Designing a small helical binder for sirohydrochlorin cobaltochelatase

The site considered on this Pseudomonadota enzyme mixes two kinds of chemistry. Its helices and strands carry leucines, valines and alanines, which favor burial, among arginines and glutamates, which favor water. A binder must cover the first kind without leaving the second short of polar partners.

The target sequence is: MTHDRAVVLFGHGARDPAWAQPMERVRDTLRALAPELGVELAFLEFLAPTLDEAIDALVAHGARRIVIVPMFIARGGHLKNDLPKLVAAACERHPGCEIVQVLAVGEAEPVVAAMASYARQCAMEGDG

The starting binder, 75 residues long, is: NNSEEEEEEEIIVNIVILLIMMQVLEYLMKHGGLSKKQKKEIREFMKEFKRVVKSQDVEALQELIKKVKKFFLSV

Co-folded model of the target and the binder:
């Protein structure tokens, strides 16, 4: 199925592929809720696909707009500098596709609230 | 049409935000000492989420985010 619009859920990756399972759950849920949207994972290191591979595949399947959602608490250090360069290079490879990155999910205030509630629950576990 | 493209980007971002919030809500349902009323609220949020995603209405998505955020801050 071709998808004009797509999302890349972009994570760091880890040597243990089980680290991808929460992102896989987000991908699968989003695909079920919005079947018109292309949804792919991508990883900086250790796991396939890379960001370039995910973007290239989405464009090959018809994407004309891709939103890259960094699945991080924050865009710190090396990722802050590296991701814009990767996006710029992808734009040059795919001039017919609009490719944008948004803030890391951990920077969204509603996600901060969710993380605080989770942490509170863990600290209060057993209280009833 | 720039505002139309910005609205569609906002729809995608809000859906992803809500998906993350729903994962935390699901965790709270299974592990939390939530009241019966709070559990009912979570189930209503999940039902509303499915409907609002299909509508692709930015204002409805943002309103649901606001409601769920208030719920997180209340627990």
């Amino acid at each position: 199925m071709t998808h004009d619009r797509a999302v890349v859920l972009f994570g760091h990756g880890a040597r243990d592929p089980a680290w991808a399972q929460p992102m896989e759950r987000v991908r699968d849920t989003l695909r079920a809720l919005a079947p018109e949207l292309g949804v792919e994972l991508a990883f900086l290191e250790f796991l396939a696909p890379t960001l370039d591979e995910a973007i290239d595949a989405l464009v090959a399947h018809g994407a004309r707009r891709i939103v890259i959602v960094p699945m991080f608490i924050a865009r710190g250090g090396h990722l802050k500098n590296d991701l814009p360069k990767l996006v710029a290079a992808a734009c040059e490879r795919h001039p017919g596709c609009e490719i944008v990155q948004v803030l890391a999910v951990g920077e969204a205030e509603p996600v901060v609230a969710a993380m605080a509630s989770y942490a509170r629950q863990c600290a209060m576990e057993g209280d009833g | 049409n720039n505002s139309e493209e910005e609205e569609e980007e906002e729809i995608i971002v809000n859906i992803v935000i809500l998906l993350i919030m729903m994962q935390v809500l699901e965790y709270l349902m299974k592990h939390g000492g939530l009241s019966k009323k709070q559990k009912k609220e979570i189930r209503e949020f999940m039902k509303e989420f499915k409907r609002v995603v299909k509508s692709q209405d930015v204002e409805a998505l943002q309103e649901l985010i606001k409601k769920v955020k208030k719920f997180f801050l209340s627990v």

All structures and effects on binding here are a computer model's best guesses, not measurements. Each candidate is made from the best design so far, called the reference, and is compared with it. Replacements are always in the binder.

The first candidate carries L19M in the first helix and K69S in the third. The starting design cannot be placed reliably on the target, so neither old residue has known partners. This candidate is expected to be a weaker binder. Its placement is also uncertain, leaving no contacts to explain the result.

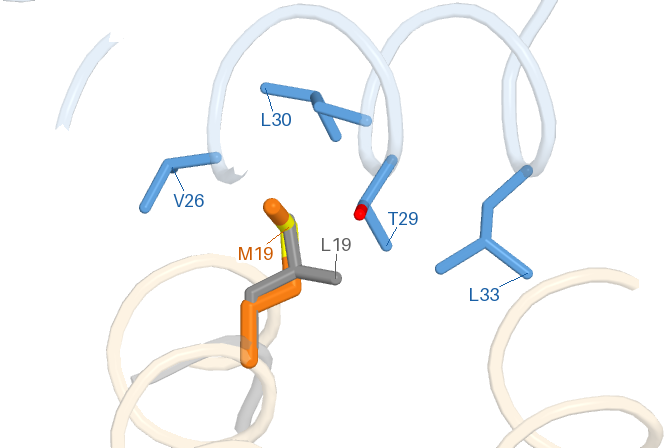
L19M near target V26, T29, L30 and L33, with the old side chain gray, the new one orange and target residues blue. Throughout, dashed lines are the polar contacts of just the one model drawn; the text follows the consensus of the predictions, so the two can differ.

Next come I17N and Y27F, at first-helix positions whose partners are likewise unknown. Weaker binding is predicted, again without a dependable structure. One replacement makes an oily side chain polar and the other removes a hydroxyl, but their effects cannot be separated.

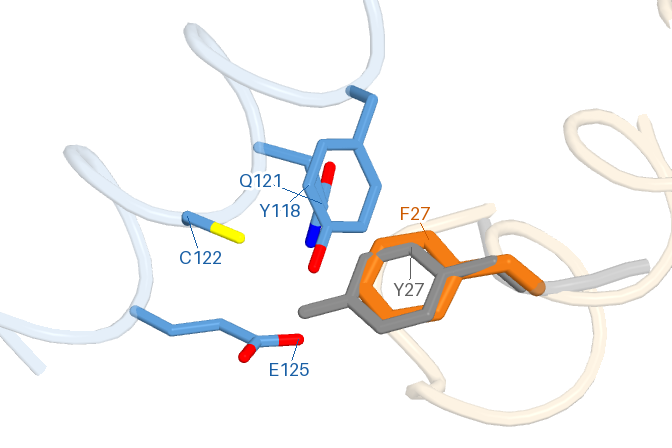
Y27F beside target Y118, Q121, C122 and E125.

I12T and I15V shorten side chains in the first helix, while V53I lengthens one in the second. None of the old residues has an established contact. The expectation is a weaker binder, and its position remains too uncertain to show why.

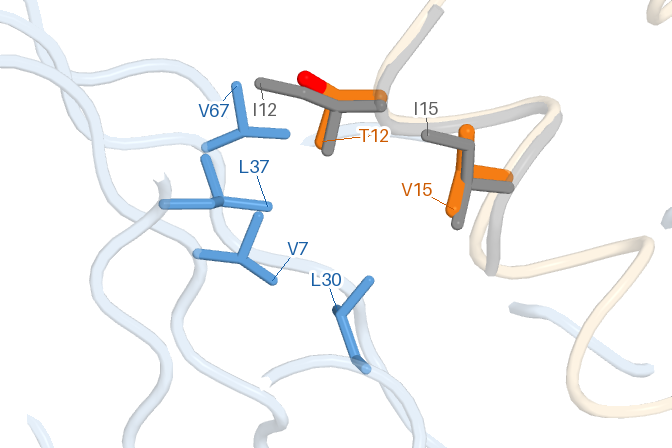
I12T and I15V with target V7, L30, L37 and V67.

E5Q removes a charge from the first helix, and V75N makes the last residue polar, both still without known partners. This candidate is expected to be a stronger binder and becomes the reference. Q5 hydrogen-bonds to target E98, and the backbone of N75 to target R120. A glutamate at position 5 would plausibly repel E98, whereas an amide can donate a hydrogen bond to it, although either replacement could be responsible.

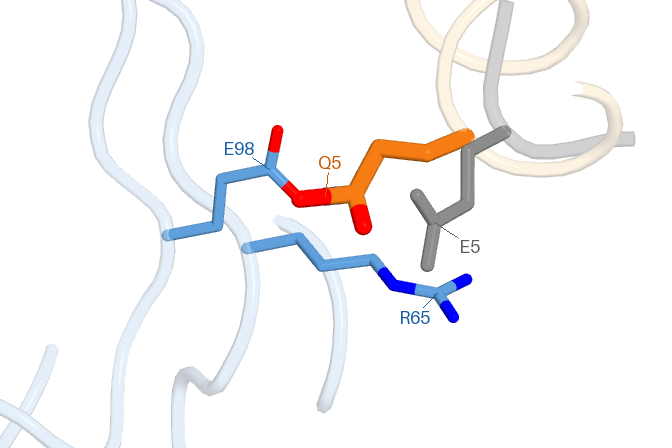
E5Q with target R65 and E98.

E9T alters a first-helix glutamate that lies against target V67 and V100. The result is expected to be a far stronger binder, and T9 is carried forward. Threonine keeps the V67 contact and hydrogen-bonds to target R65, while binder Q5 gains a backbone hydrogen bond to the same arginine. Holding a charge against valines is costly, so a small, neutral side chain probably suits this strand surface much better.

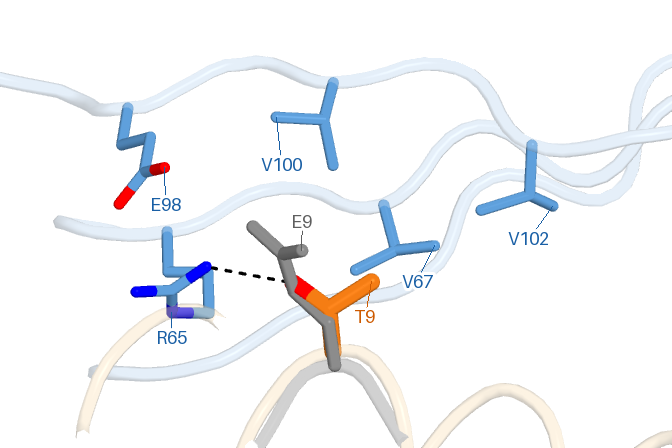
E9T among target R65, V67, E98, V100 and V102.

The next candidate combines E8F, Q23E and L28I along the first helix. In the reference, E8 forms a salt bridge with target R65, Q23 grazes target V26, and L28 rests on target Q121. Predicted binding is stronger, so all three are kept. F8 spreads across target R5, A6, L37, R65 and V67, while binder E4 takes over the salt bridge. E23 pairs with target R25, and I28 stays on Q121. Burying the ring while preserving the charge pair is an attractive explanation, though F8 is not tested alone.

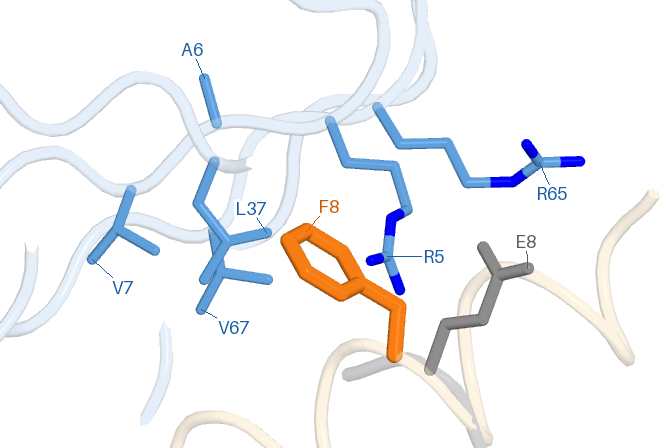
E8F with target R5, A6, V7, L37, R65 and V67.

E23M replaces the glutamate paired with target R25. The candidate is expected to bind about as well as the reference, which stays in place. Methionine settles against target V26 instead, suggesting that a little nonpolar contact can compensate for the salt bridge.

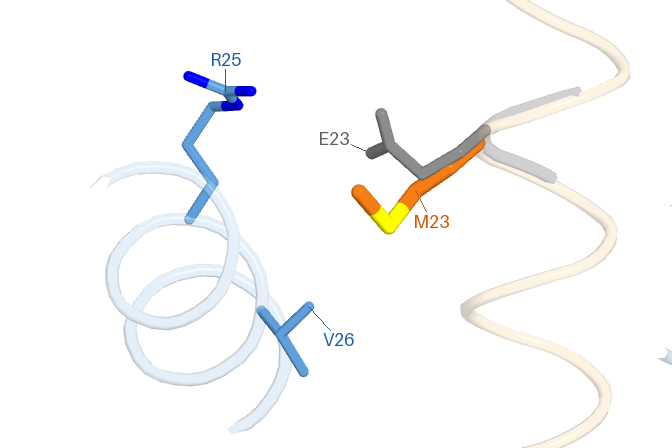
E23M beside target R25 and V26.

E23Y exchanges the same salt-bridging glutamate for an aromatic residue. A far weaker binder is expected. Tyrosine touches target R25 and V26 and hydrogen-bonds to T29 and the R25 backbone, but binder K50 loses contact with target L33. Since methionine is tolerated, the missing charge is an unlikely cause. The rigid ring may instead disturb how the neighboring helices sit, showing that added contacts need not mean a better fit.

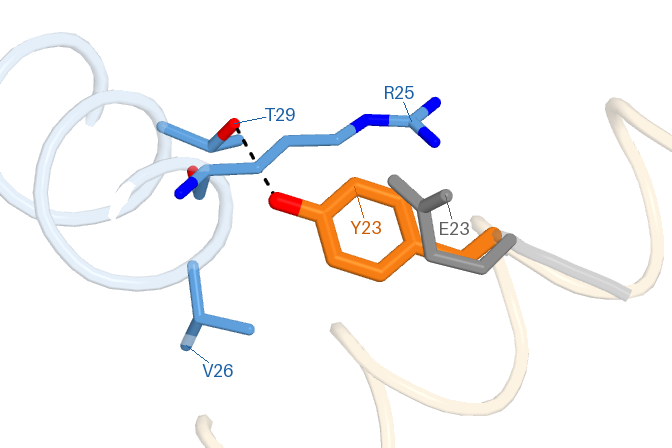
E23Y beside target R25, V26 and T29.

T9M, V24I and Q56H are tried together. T9 now lies on target V67 and V100, V24 on target A114 and Y118, and the loop residue Q56 hydrogen-bonds to target R5 and E36. This combination is expected to be a much weaker binder. M9 shifts from V67 toward V102, I24 keeps the same partners, and H56 retains only the bond to E36. Position 9 may have little room for a long side chain, but the lost bond to R5 could also matter.

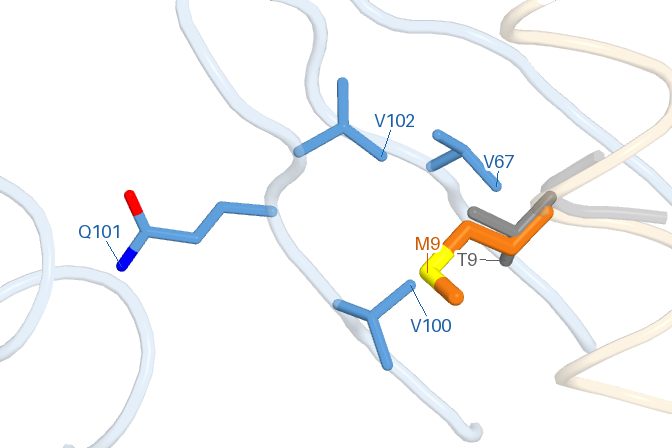
T9M with target V67, V100, Q101 and V102.

Another candidate carries N1S, F8E and H31K. N1 and H31 make backbone hydrogen bonds with target E98 and Q121, respectively, and F8 covers the patch around target L37 and V67. The prediction is for weaker binding. S1 finds no lasting partner, and K31 lies against target E125. E8 touches only R65, taking the salt bridge from binder E4. Uncovering the nonpolar patch is a likely cost, alongside the lost hydrogen bonds.

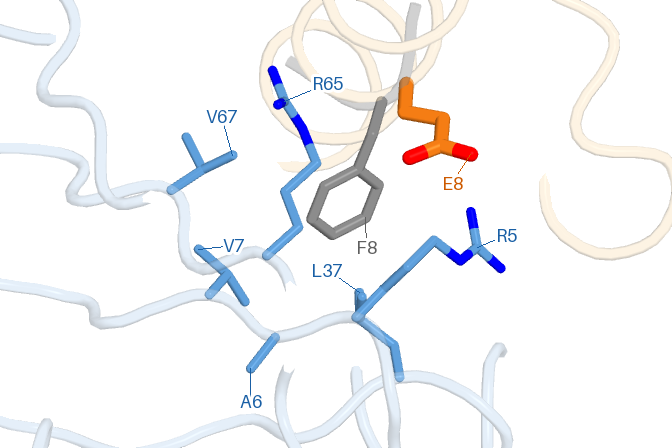
F8E with target R5, A6, V7, L37, R65 and V67.

F8E is next paired with I28M, changing the ring on that patch and the isoleucine against target Q121. The pair is expected to give a far weaker binder. E8 again reaches only R65, and neither it nor binder E4 forms a salt bridge there. M28 still touches Q121, so the visible damage centers on position 8, although methionine's flexibility may add a cost.

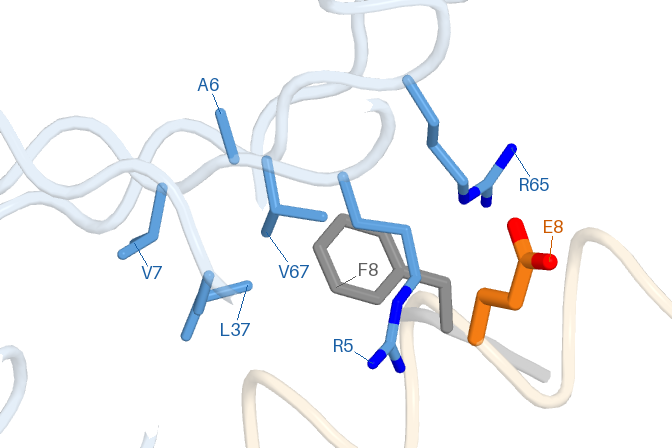
F8E against the target patch of R5, A6, V7, L37, R65 and V67.

N1S, V16I and G33F follow. N1 has its backbone bond to target E98, V16 sits on target V69, and the loop residue G33 has no regular partner. This candidate is expected to be a stronger binder and becomes the reference. S1 only brushes the target, and I16 remains on V69. F33 lies against target M124 and E125, with a backbone hydrogen bond to Q121. The ring plausibly extends the interface along this target helix, though the larger I16 may contribute too.

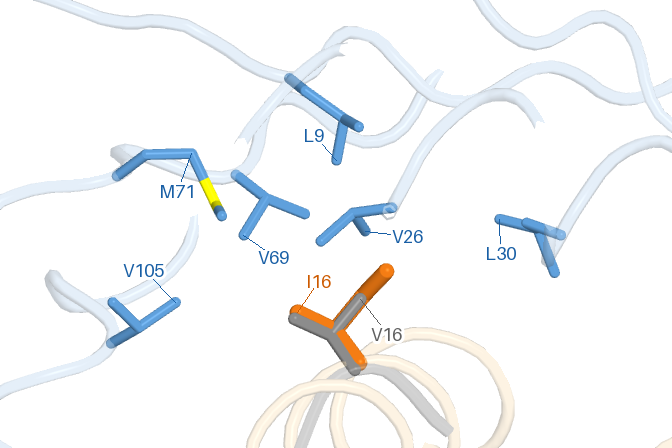
V16I among target L9, V26, L30, V69, M71 and V105.

The following candidate combines F8E, E23M and N75V. F8 covers its usual patch, E23 pairs with target R25, and the N75 backbone now bonds to target Q121. A weaker binder is expected. E8 pairs with R65 in place of binder E4, M23 touches target V26, and the V75 backbone bonds to target R120 and Q121. Because E23M alone made little difference, losing the ring is the likeliest cause.

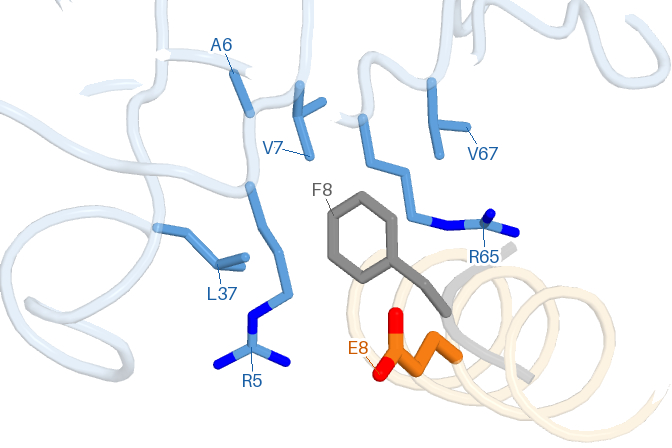
F8E near target R5, A6, V7, L37, R65 and V67.

F8E, V24I and I28M alter the residues resting on the target's L37 patch, A114 and Q121, respectively. Binding is expected to be far weaker. E8 keeps only a salt bridge with R65, while I24 and M28 retain the old partners. Both candidates that combine F8E with I28M fare worse than the others containing F8E, which hints at a penalty for M28 that its contacts do not explain.

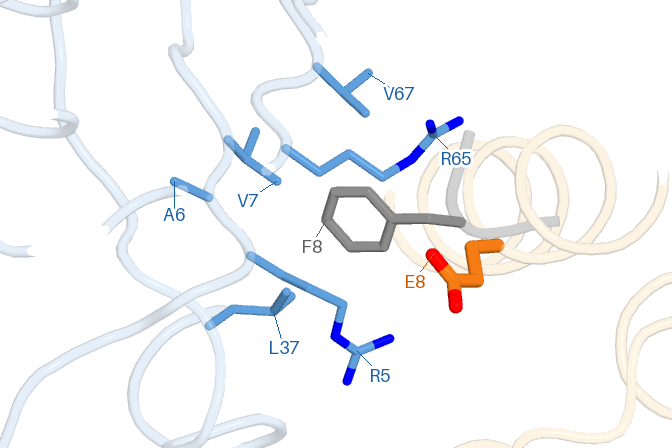
F8E shown with target R5, A6, V7, L37, R65 and V67.

S1Y, F8L and K54W come next. S1 skims target R65 and E98, F8 occupies its patch, and K54 in the second helix just reaches target L33. This candidate is expected to be a much weaker binder, and it can no longer be placed reliably. Leucine may cover too little, or the new aromatic residues may obstruct binding, but no contacts are available to decide.

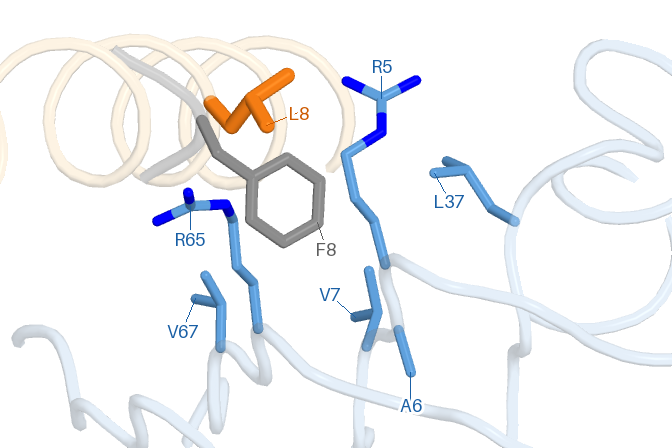
F8L laid onto the earlier design's pose, with target R5, A6, V7, L37, R65 and V67.

V24I and K69E change the valine on target A114 and the third-helix lysine that forms a salt bridge with target E109. Expected binding is essentially unchanged, and the reference stands. I24 stays on A114, while E69 lies against target P110. Unless the effects cancel, the extra carbon is tolerated and this salt bridge contributes little.

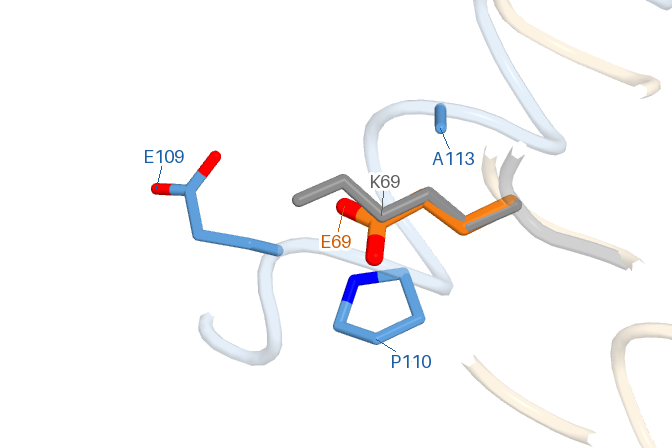
K69E beside target E109, P110 and A113.

L19I, V24I and N75V are then combined. L19 contacts target V26, T29 and L30, V24 contacts target A114, and the N75 backbone bonds to target Q121. The candidate is expected to be a stronger binder, and all three replacements are kept. The isoleucines hold the same partners, the V75 backbone adds a bond to target R120, and binder K54 settles onto target L33. A closer fit of the branched side chains is plausible, but no single replacement can be credited.

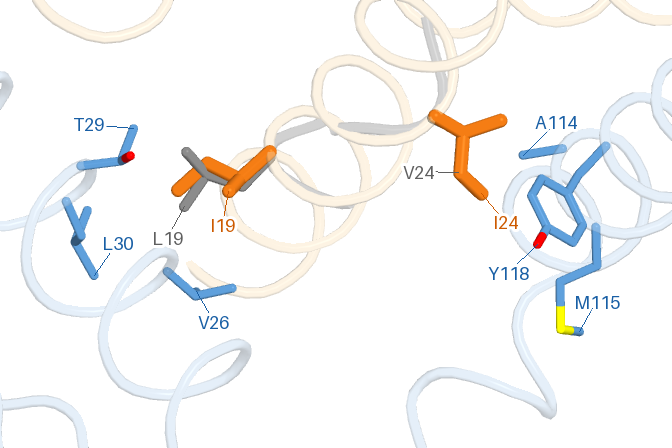
L19I and V24I with target V26, T29, L30, A114, M115 and Y118.

This last candidate is the best overall. It has a confidently modelled interface and is expected to be a far stronger binder than the starting design.

Its sequence is: SNSEQEEFTEIIVNIIILIIMMEILEYIMKHGFLSKKQKKEIREFMKEFKRVVKSQDVEALQELIKKVKKFFLSV

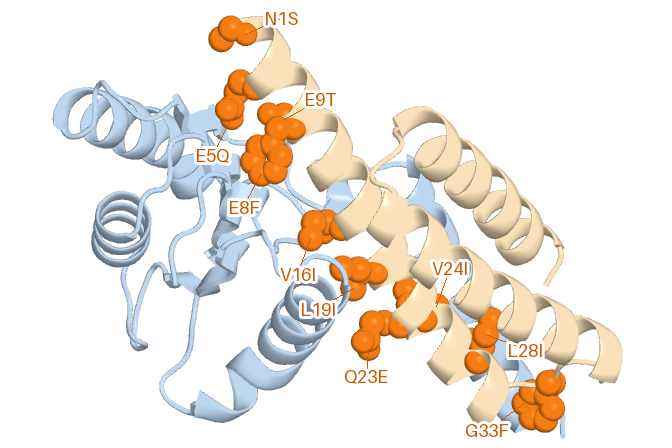
The final complex, with the target pale blue, the binder pale orange and side chains that differ from the start as orange spheres.

The predictions favor a long first helix that lays nonpolar side chains across this target. Binder I12, V13, I16, I17 and I20 cover the surface running from target V7 and V67 to V111, while I19 and I24 meet the flanking helices. Binder F49 and V53 add cover on target L33, and F72 lies on A113, A114 and S117. Most of these contacts are seen in the model but not tested individually.

The clearest preference is for a small, neutral residue such as threonine at binder position 9. Evidence from combined replacements also favors phenylalanine at 8 and, more tentatively, glutamine at 5, isoleucine at 28 and phenylalanine at 33. With F8 in place, binder E4 can pair with target R65, whereas the salt bridges from positions 23 and 69 appear dispensable. The predictions argue against glutamate at 8 or 9, where it faces nonpolar surface, and against tyrosine at 23, where slimmer, flexible side chains fare much better.